Target, a bacterial histidine kinase (possibly a single domain of it): MTQQYLVGELSLILGELQAVATNEAAVRDIARLRQEAETTPPAALSHVMKRAVELTNRVCSDTLERGDVATFAREVTICAELRELGVCAGLLEEDQTSDETGLS

Starting binder, a nanobody (VHH): QVQLQESGGGLVQAGGSLRLSCAASGRTDDIIFMAWFRQTPGKEREFVAAIKWDSGKTLYADSVKGRLTISRGNAKNTVSLQMNVLKPDDTAVYYCAAMVLDENGFGQYWGQGTQVTVSS

Structure prediction before any mutation:
């Protein structure tokens, strides 16, 4: 997977999260991570990916507490896509997942 | 790392009941929530229900309110989905999901799914 393709996919997935999230601080943090990914050298992209996954999961938890069903469902799905990208790109450790969506 | 295993699926007639179970194993010290999603052929995965682990607060899709109940199971780190008054439209593969806080932050995990088939 090329760095250009990886950064593009990461930015698209974070853009989906940014569009559905309702927490203004989370939206700002997502935008910051998207921009950071575009300037991050390959050796440090794993840190950006890990922060993106953590932020996305935190957004899911906050949305669950608010009881916003439709937003929560979308955010959980977006998080799964993000983790799959990170694993496929070798940026996340394989020992945390074997098959997150049942695809194989 | 966390592994999820669903069980309890099967074939049932409309109007009947099933109880699904999902057990989390591995590093499960800090489960944040567990949830059920379902998927029918040709459709996107649909949210069913979720339970926040610390408070027990539950969340349901409108399509299942009053018929399906998510709760913590009898075994440690287990969630159940009690399914009553089942309809053919409830036919799907049911997936368990969990969010867990670990050394790398929040992690999301999914099971392999269990088939529920409701015949008319």
């Amino acid at each position: 997977m090329t760095q250009q393709y990886l950064v593009g996919e990461l930015s698209l997935i974070l853009g989906e999260l940014q569009a559905v999230a309702t927490n203004e601080a989370a939206v700002r943090d997502i935008a910051r991570l998207r921009q950071e990914a575009e300037t991050t050298p390959p050796a440090a992209l794993s840190h950006v990916m890990k922060r993106a996954v953590e932020l996305t999961n935190r957004v899911c938890s906050d949305t669950l507490e608010r009881g916003d069903v439709a937003t929560f469902a979308r955010e959980v799905t977006i998080c799964a896509e993000l983790r799959e990208l990170g694993v496929c790109a070798g940026l996340l450790e394989e020992d945390q997942t074997s098959d997150e969506t049942g695809l194989s | 790392q966390v592994q999820l295993q669903e069980s309890g699926g099967g074939l049932v007639q409309a109007g009947g009941s099933l109880r699904l179970s999902c057990a989390a194993s591995g590093r499960t010290d800090d489960i944040i929530f567990m949830a059920w999603f379902r998927q029918t052929p040709g459709k996107e995965r649909e949210f069913v229900a979720a339970i926040k682990w610390d408070s027990g607060k539950t969340l349901y899709a409108d399509s299942v309110k009053g018929r399906l109940t998510i709760s913590r199971g009898n075994a440690k780190n287990t969630v159940s989905l009690q399914m009553n008054v089942l309809k053919p439209d409830d036919t799907a593969v049911y997936y368990c999901a969990a969010m867990v806080l670990d050394e790398n932050g929040f992690g999301q995990y999914w099971g392999q799914g269990t088939q529920v088939t409701v015949s008319s």

The site was a largely helical surface, with a hydrophobic patch formed by target L64, V69, F72, A73 and V76. Binder F33 (CDR1), A50 and L59 (CDR2), and framework residues F37, F47 and W110 covered this patch. CDR2 also reached target E65, while CDR3 lay against target N57, R58, C60, C79 and A80. Residues are numbered sequentially along each chain, not by an antibody scheme. All structures and binding effects described here were computed, not measured.

## Variant 1: N104D

The CDR3 mutation N104D left predicted binding essentially unchanged. Neither the asparagine nor the negatively charged aspartate made a stable contact with the target. Binder F33 gained a contact with target V76, but the starting design remained the current lead.

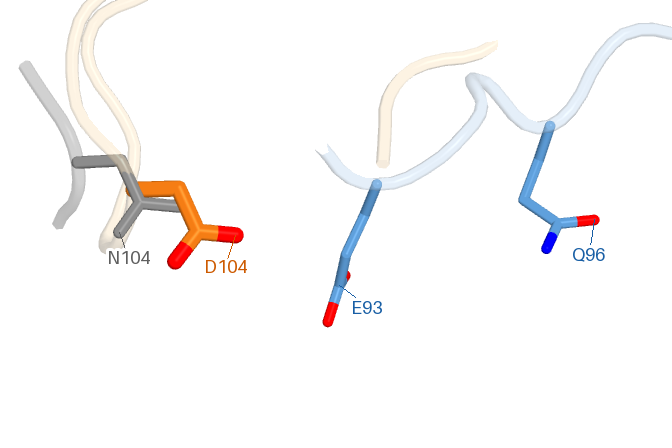
Binder N104D near target E93 and Q96, with the old side chain in gray, the new one in orange and target residues in blue. The close-ups each come from a single predicted structure, whose polar contacts are dashed; the discussion ignores those that don't recur across predictions.

## Variant 2: Y109V

With Y109V in CDR3, the binder ranked about level with the current lead. Neither the aromatic ring nor the smaller valine engaged the target consistently. Elsewhere, contacts shifted in both directions: binder F33 and A50 gained packing, while K52, M99 and Q108 lost some.

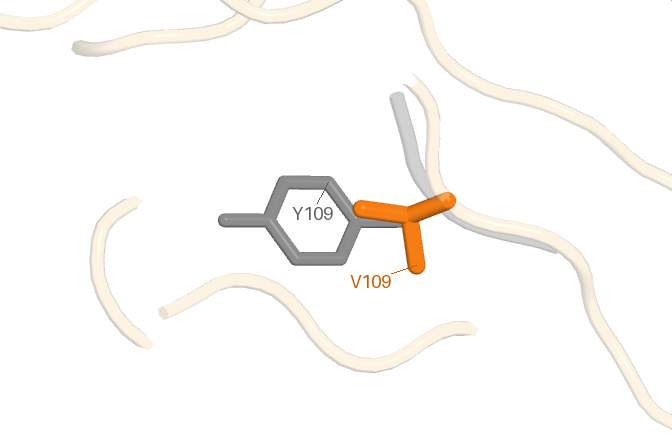
Binder Y109V, with the old binder overlaid on the new pose and no target residue near enough to draw.

## Variant 3: Y109H

Y109H made no appreciable difference to predicted binding. Histidine, like tyrosine, formed no lasting target contact, suggesting that this side chain contributed little in the starting design.

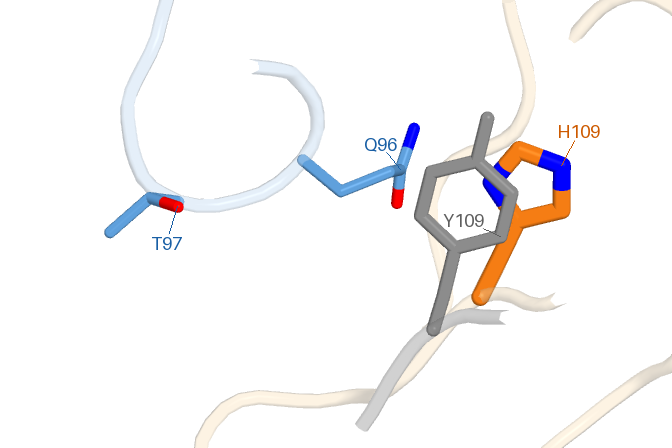
Binder Y109H, shown with target Q96 and T97.

## Variant 4: M99R

By the model, the CDR3 variant M99R was about as likely to bind as the current lead. Methionine had rested against target N57 and C60, whereas arginine hydrogen-bonded to N57 and lay against N57 and C79. Binder F33 picked up target V76, but binder F106 and Q108 lost their packing with target R58 and C79, respectively. These losses may have offset the new bond, and the mutation was not kept.

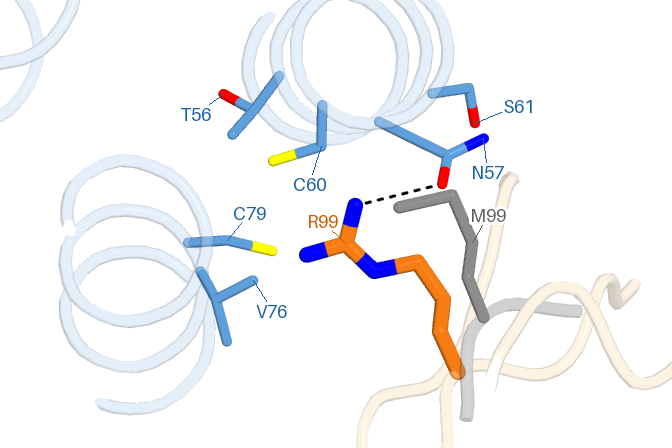
Binder M99R among target N57, C60, V76 and C79.

## Variant 5: N104S/F106I

The CDR3 pair N104S/F106I left the ranking about where it was. Binder S104 only grazed target E54, where asparagine had made no regular contact. Isoleucine at 106 retained the packing and backbone hydrogen bond to target N57, but gave up the phenylalanine's contact with target R58.

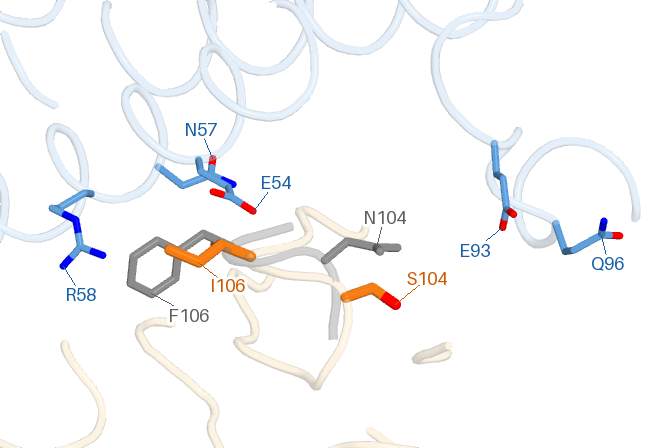
Binder N104S/F106I with target E54, N57, R58, E93 and Q96.

## Variant 6: F106I

F106I alone was neutral for predicted binding. The contact with target R58 again disappeared, while both interactions with target N57 persisted. An aromatic ring therefore seemed dispensable here, in keeping with a hydrogen bond made by the main chain.

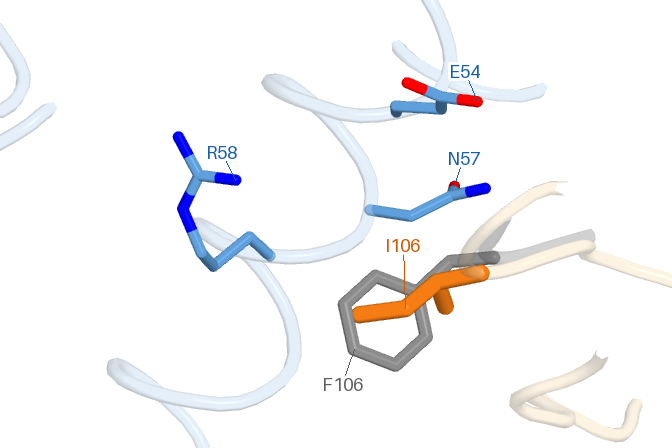
Binder F106I beside target E54, N57 and R58.

## Variant 7: L59M

L59M, in CDR2, reduced predicted binding. Methionine preserved leucine's contacts with target L64, G67, V69 and F72 and additionally reached D68. In CDR3, however, binder M99 lost target C60, and binder F106 lost its backbone hydrogen bond to target N57. The longer, more flexible side chain may have seated the binder less well than branched leucine did, and L59 was retained.

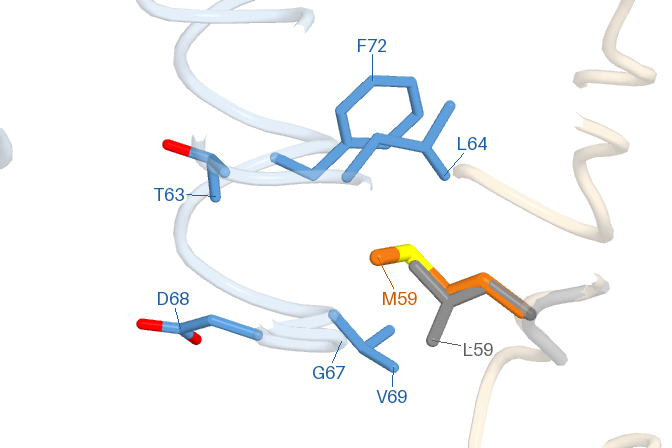
Binder L59M with target L64, G67, D68, V69 and F72.

## Variant 8: A50L/L59T

The CDR2 variant A50L/L59T ranked far lower than the current lead. Binder A50 and L59 had both contacted target F72, but the mutant could not be placed reliably on the target, so its contacts were unknown. Leucine at 50 may have crowded F72, and the shorter, more polar threonine may have left part of the hydrophobic patch uncovered. The two effects could not be separated.

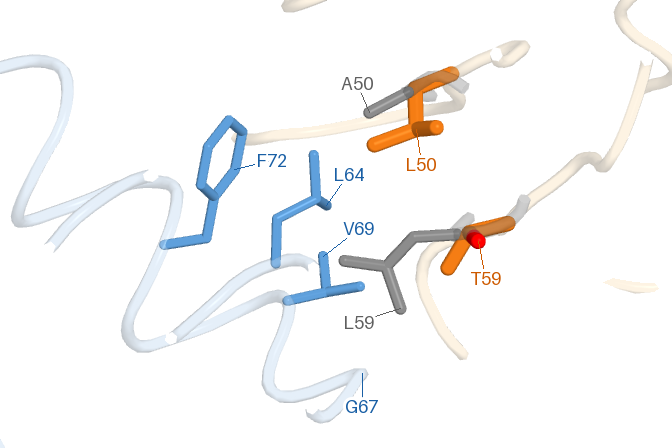
Binder A50L/L59T with target L64, G67, V69 and F72.

## Variant 9: Y109G

Removing the side chain through Y109G had little effect on predicted binding. Position 109 still held no stable target contact. The backbone hydrogen bond from binder F106 to target N57 was lost without evident cost, so that loss alone probably did not explain the L59M result.

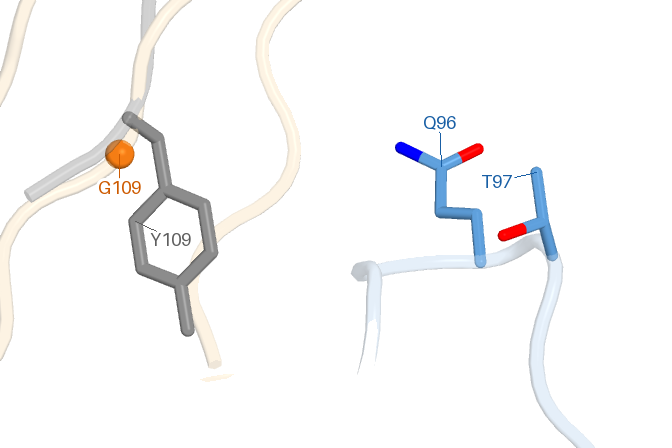
Binder Y109G near target Q96 and T97.

## Variant 10: G107S

G107S, in CDR3, ranked alongside the starting design, which was still the current lead. Serine, like glycine, only brushed target N57, and its hydroxyl found no steady partner on the target. Binder M99 lost its contact with target C60.

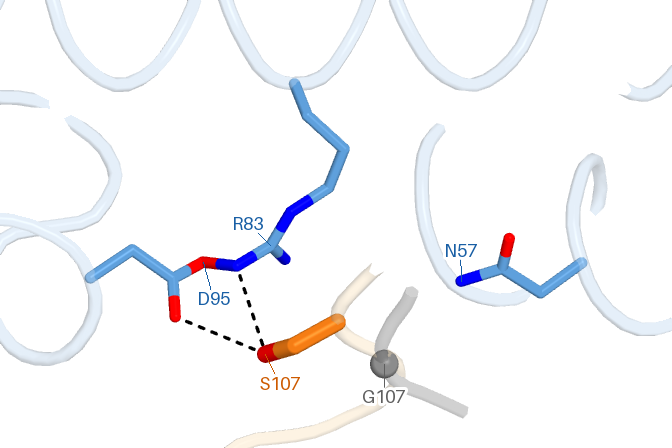
Binder G107S with target N57, R83 and D95.

## Variant 11: K52S

The CDR2 mutation K52S improved predicted binding and gave a new current lead. Lysine had lain against target L64 and E65 and formed a salt bridge with E65. Serine hydrogen-bonded to that glutamate instead, nearby binder S55 gained a hydrogen bond to it as well, and binder F33 reached target C60. Exposed salt bridges often contribute little, because charged groups are well solvated and a long side chain is costly to immobilize. Short hydroxyl donors may have allowed a better fit around the carboxylate.

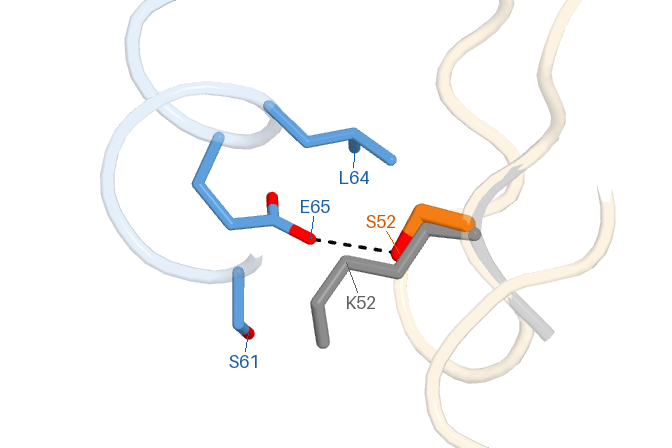
Binder K52S beside target S61, L64 and E65.

## Variant 12: D30R/G107N

Added to K52S, D30R/G107N was predicted to boost binding, and both mutations were carried forward. In CDR3, glycine's marginal contact with target N57 gave way to a hydrogen bond from asparagine to target R83. The amide extends farther than the serine hydroxyl tried earlier, and its oxygen is a suitable acceptor for arginine. Position 30, in CDR1, had no persistent target contact before or after its charge reversal. The new bond was a plausible explanation, but neither mutation was tested alone.

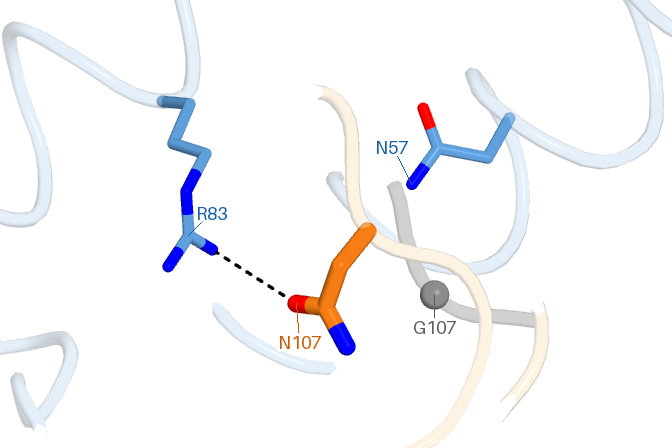
Binder G107N with target N57 and R83.

## Variant 13: M99S

M99S ranked higher and was incorporated into the current lead. Methionine, which by then packed only against target N57, was replaced by a hydroxyl that hydrogen-bonded to the same residue. Binder F33 gained target S61, while binder F106 lost its backbone bond to N57. Because arginine had also bonded to N57 without benefit, albeit in the starting design, the advantage may have come from making that bond with a small, uncharged side chain.

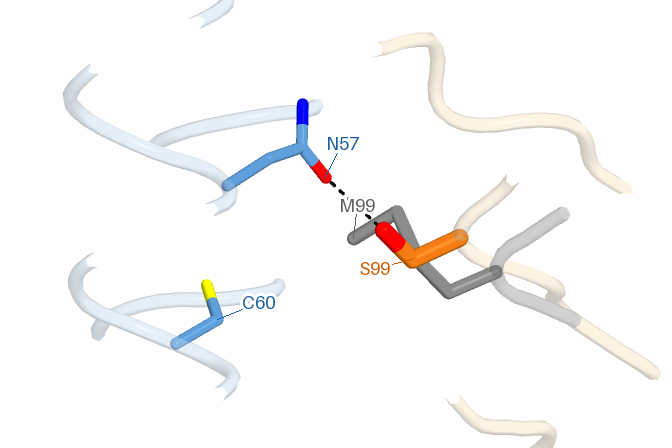
Binder M99S next to target N57 and C60.

## Variant 14: S99P

Predicted binding fell sharply with S99P. Proline still touched target N57 but could not replace the serine's hydrogen bond, and binder Q108 lost its bond to the backbone of target A80. Proline also restricts the main chain and may have distorted the base of CDR3. Serine was kept.

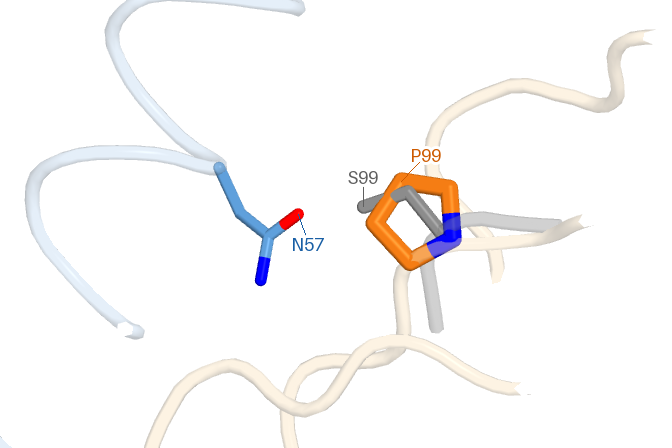
Binder S99P beside target N57.

## Variant 15: S52F/S99Q

S52F/S99Q was much less likely to bind, by the model, and was discarded. In the current lead, binder S52 contacted target L64 and hydrogen-bonded to E65, while binder S99 bonded to target N57. No dependable binding arrangement emerged for the mutant. Both replacements added bulk, and phenylalanine removed a donor for E65, but the loss could not be assigned to either one.

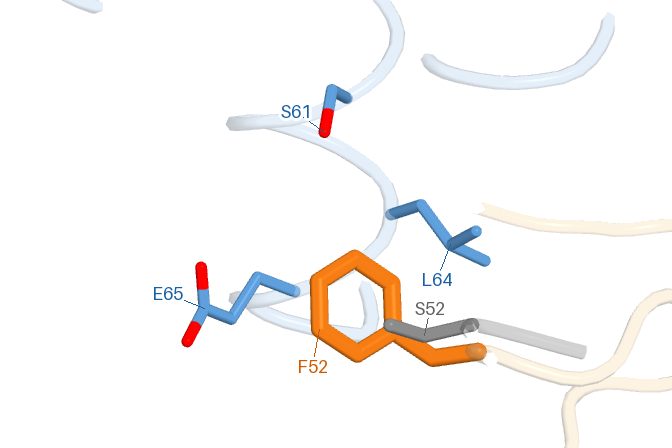
Binder S52F with target S61, L64 and E65.

## Variant 16: F106L

F106L improved predicted binding and was adopted. Leucine lay against target E54, N57 and R58, just as phenylalanine had, so the contacts did not explain the gain. Its shape may have fitted these side chains better. The equally sized isoleucine had been neutral, but it was tested in the starting design, so shape and sequence background could not be distinguished.

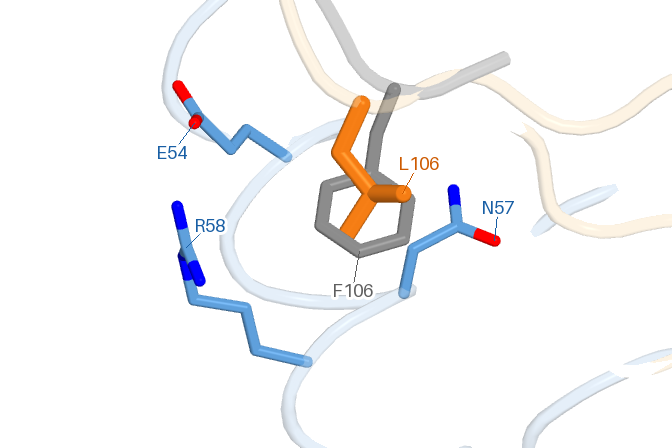
Binder F106L beside target E54, N57 and R58.

## Final design and target preferences

The best design carried D30R/K52S/M99S/F106L/G107N and ranked far higher than the starting nanobody, with a confidently predicted interface.

Final sequence: QVQLQESGGGLVQAGGSLRLSCAASGRTDRIIFMAWFRQTPGKEREFVAAISWDSGKTLYADSVKGRLTISRGNAKNTVSLQMNVLKPDDTAVYYCAASVLDENGLNQYWGQGTQVTVSS

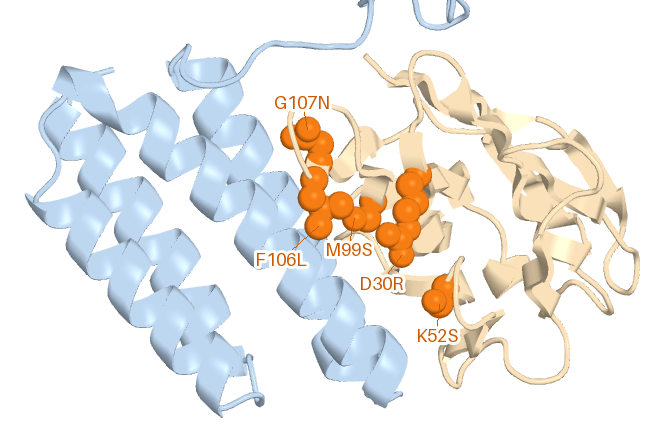
The whole final complex, with the target in pale blue, the binder in pale orange and the side chains that differ from the start as orange spheres.

The predictions favored an intact hydrophobic core, with binder F33, F37, F47, A50, L59 and W110 covering the helical patch around target L64, V69, F72 and V76. The aromatic residues were never varied, so their importance was inferred from contacts alone. Leucine was preferred to methionine at binder position 59, and enlarging A50 together with a polar replacement of L59 was strongly disfavored.

Around that core, the predictions favored compact, neutral hydrogen-bonding groups on the binder: serine at 52, supported by S55, for target E65, and serine at 99 for target N57. Asparagine at 107 supplied a partner for target R83, although its benefit was seen only together with D30R. Leucine at 106 suited the surface formed by target E54, N57 and R58, while binder Q108 held CDR3 against target C79, A80 and R83. Binder positions 104 and 109 tolerated substitution in the starting design, though Y109 contacted target D95 in the final one. By the model, the changes to avoid were those that disturbed the packing around target F72, placed proline at binder position 99, or added bulk at 52 and 99 together.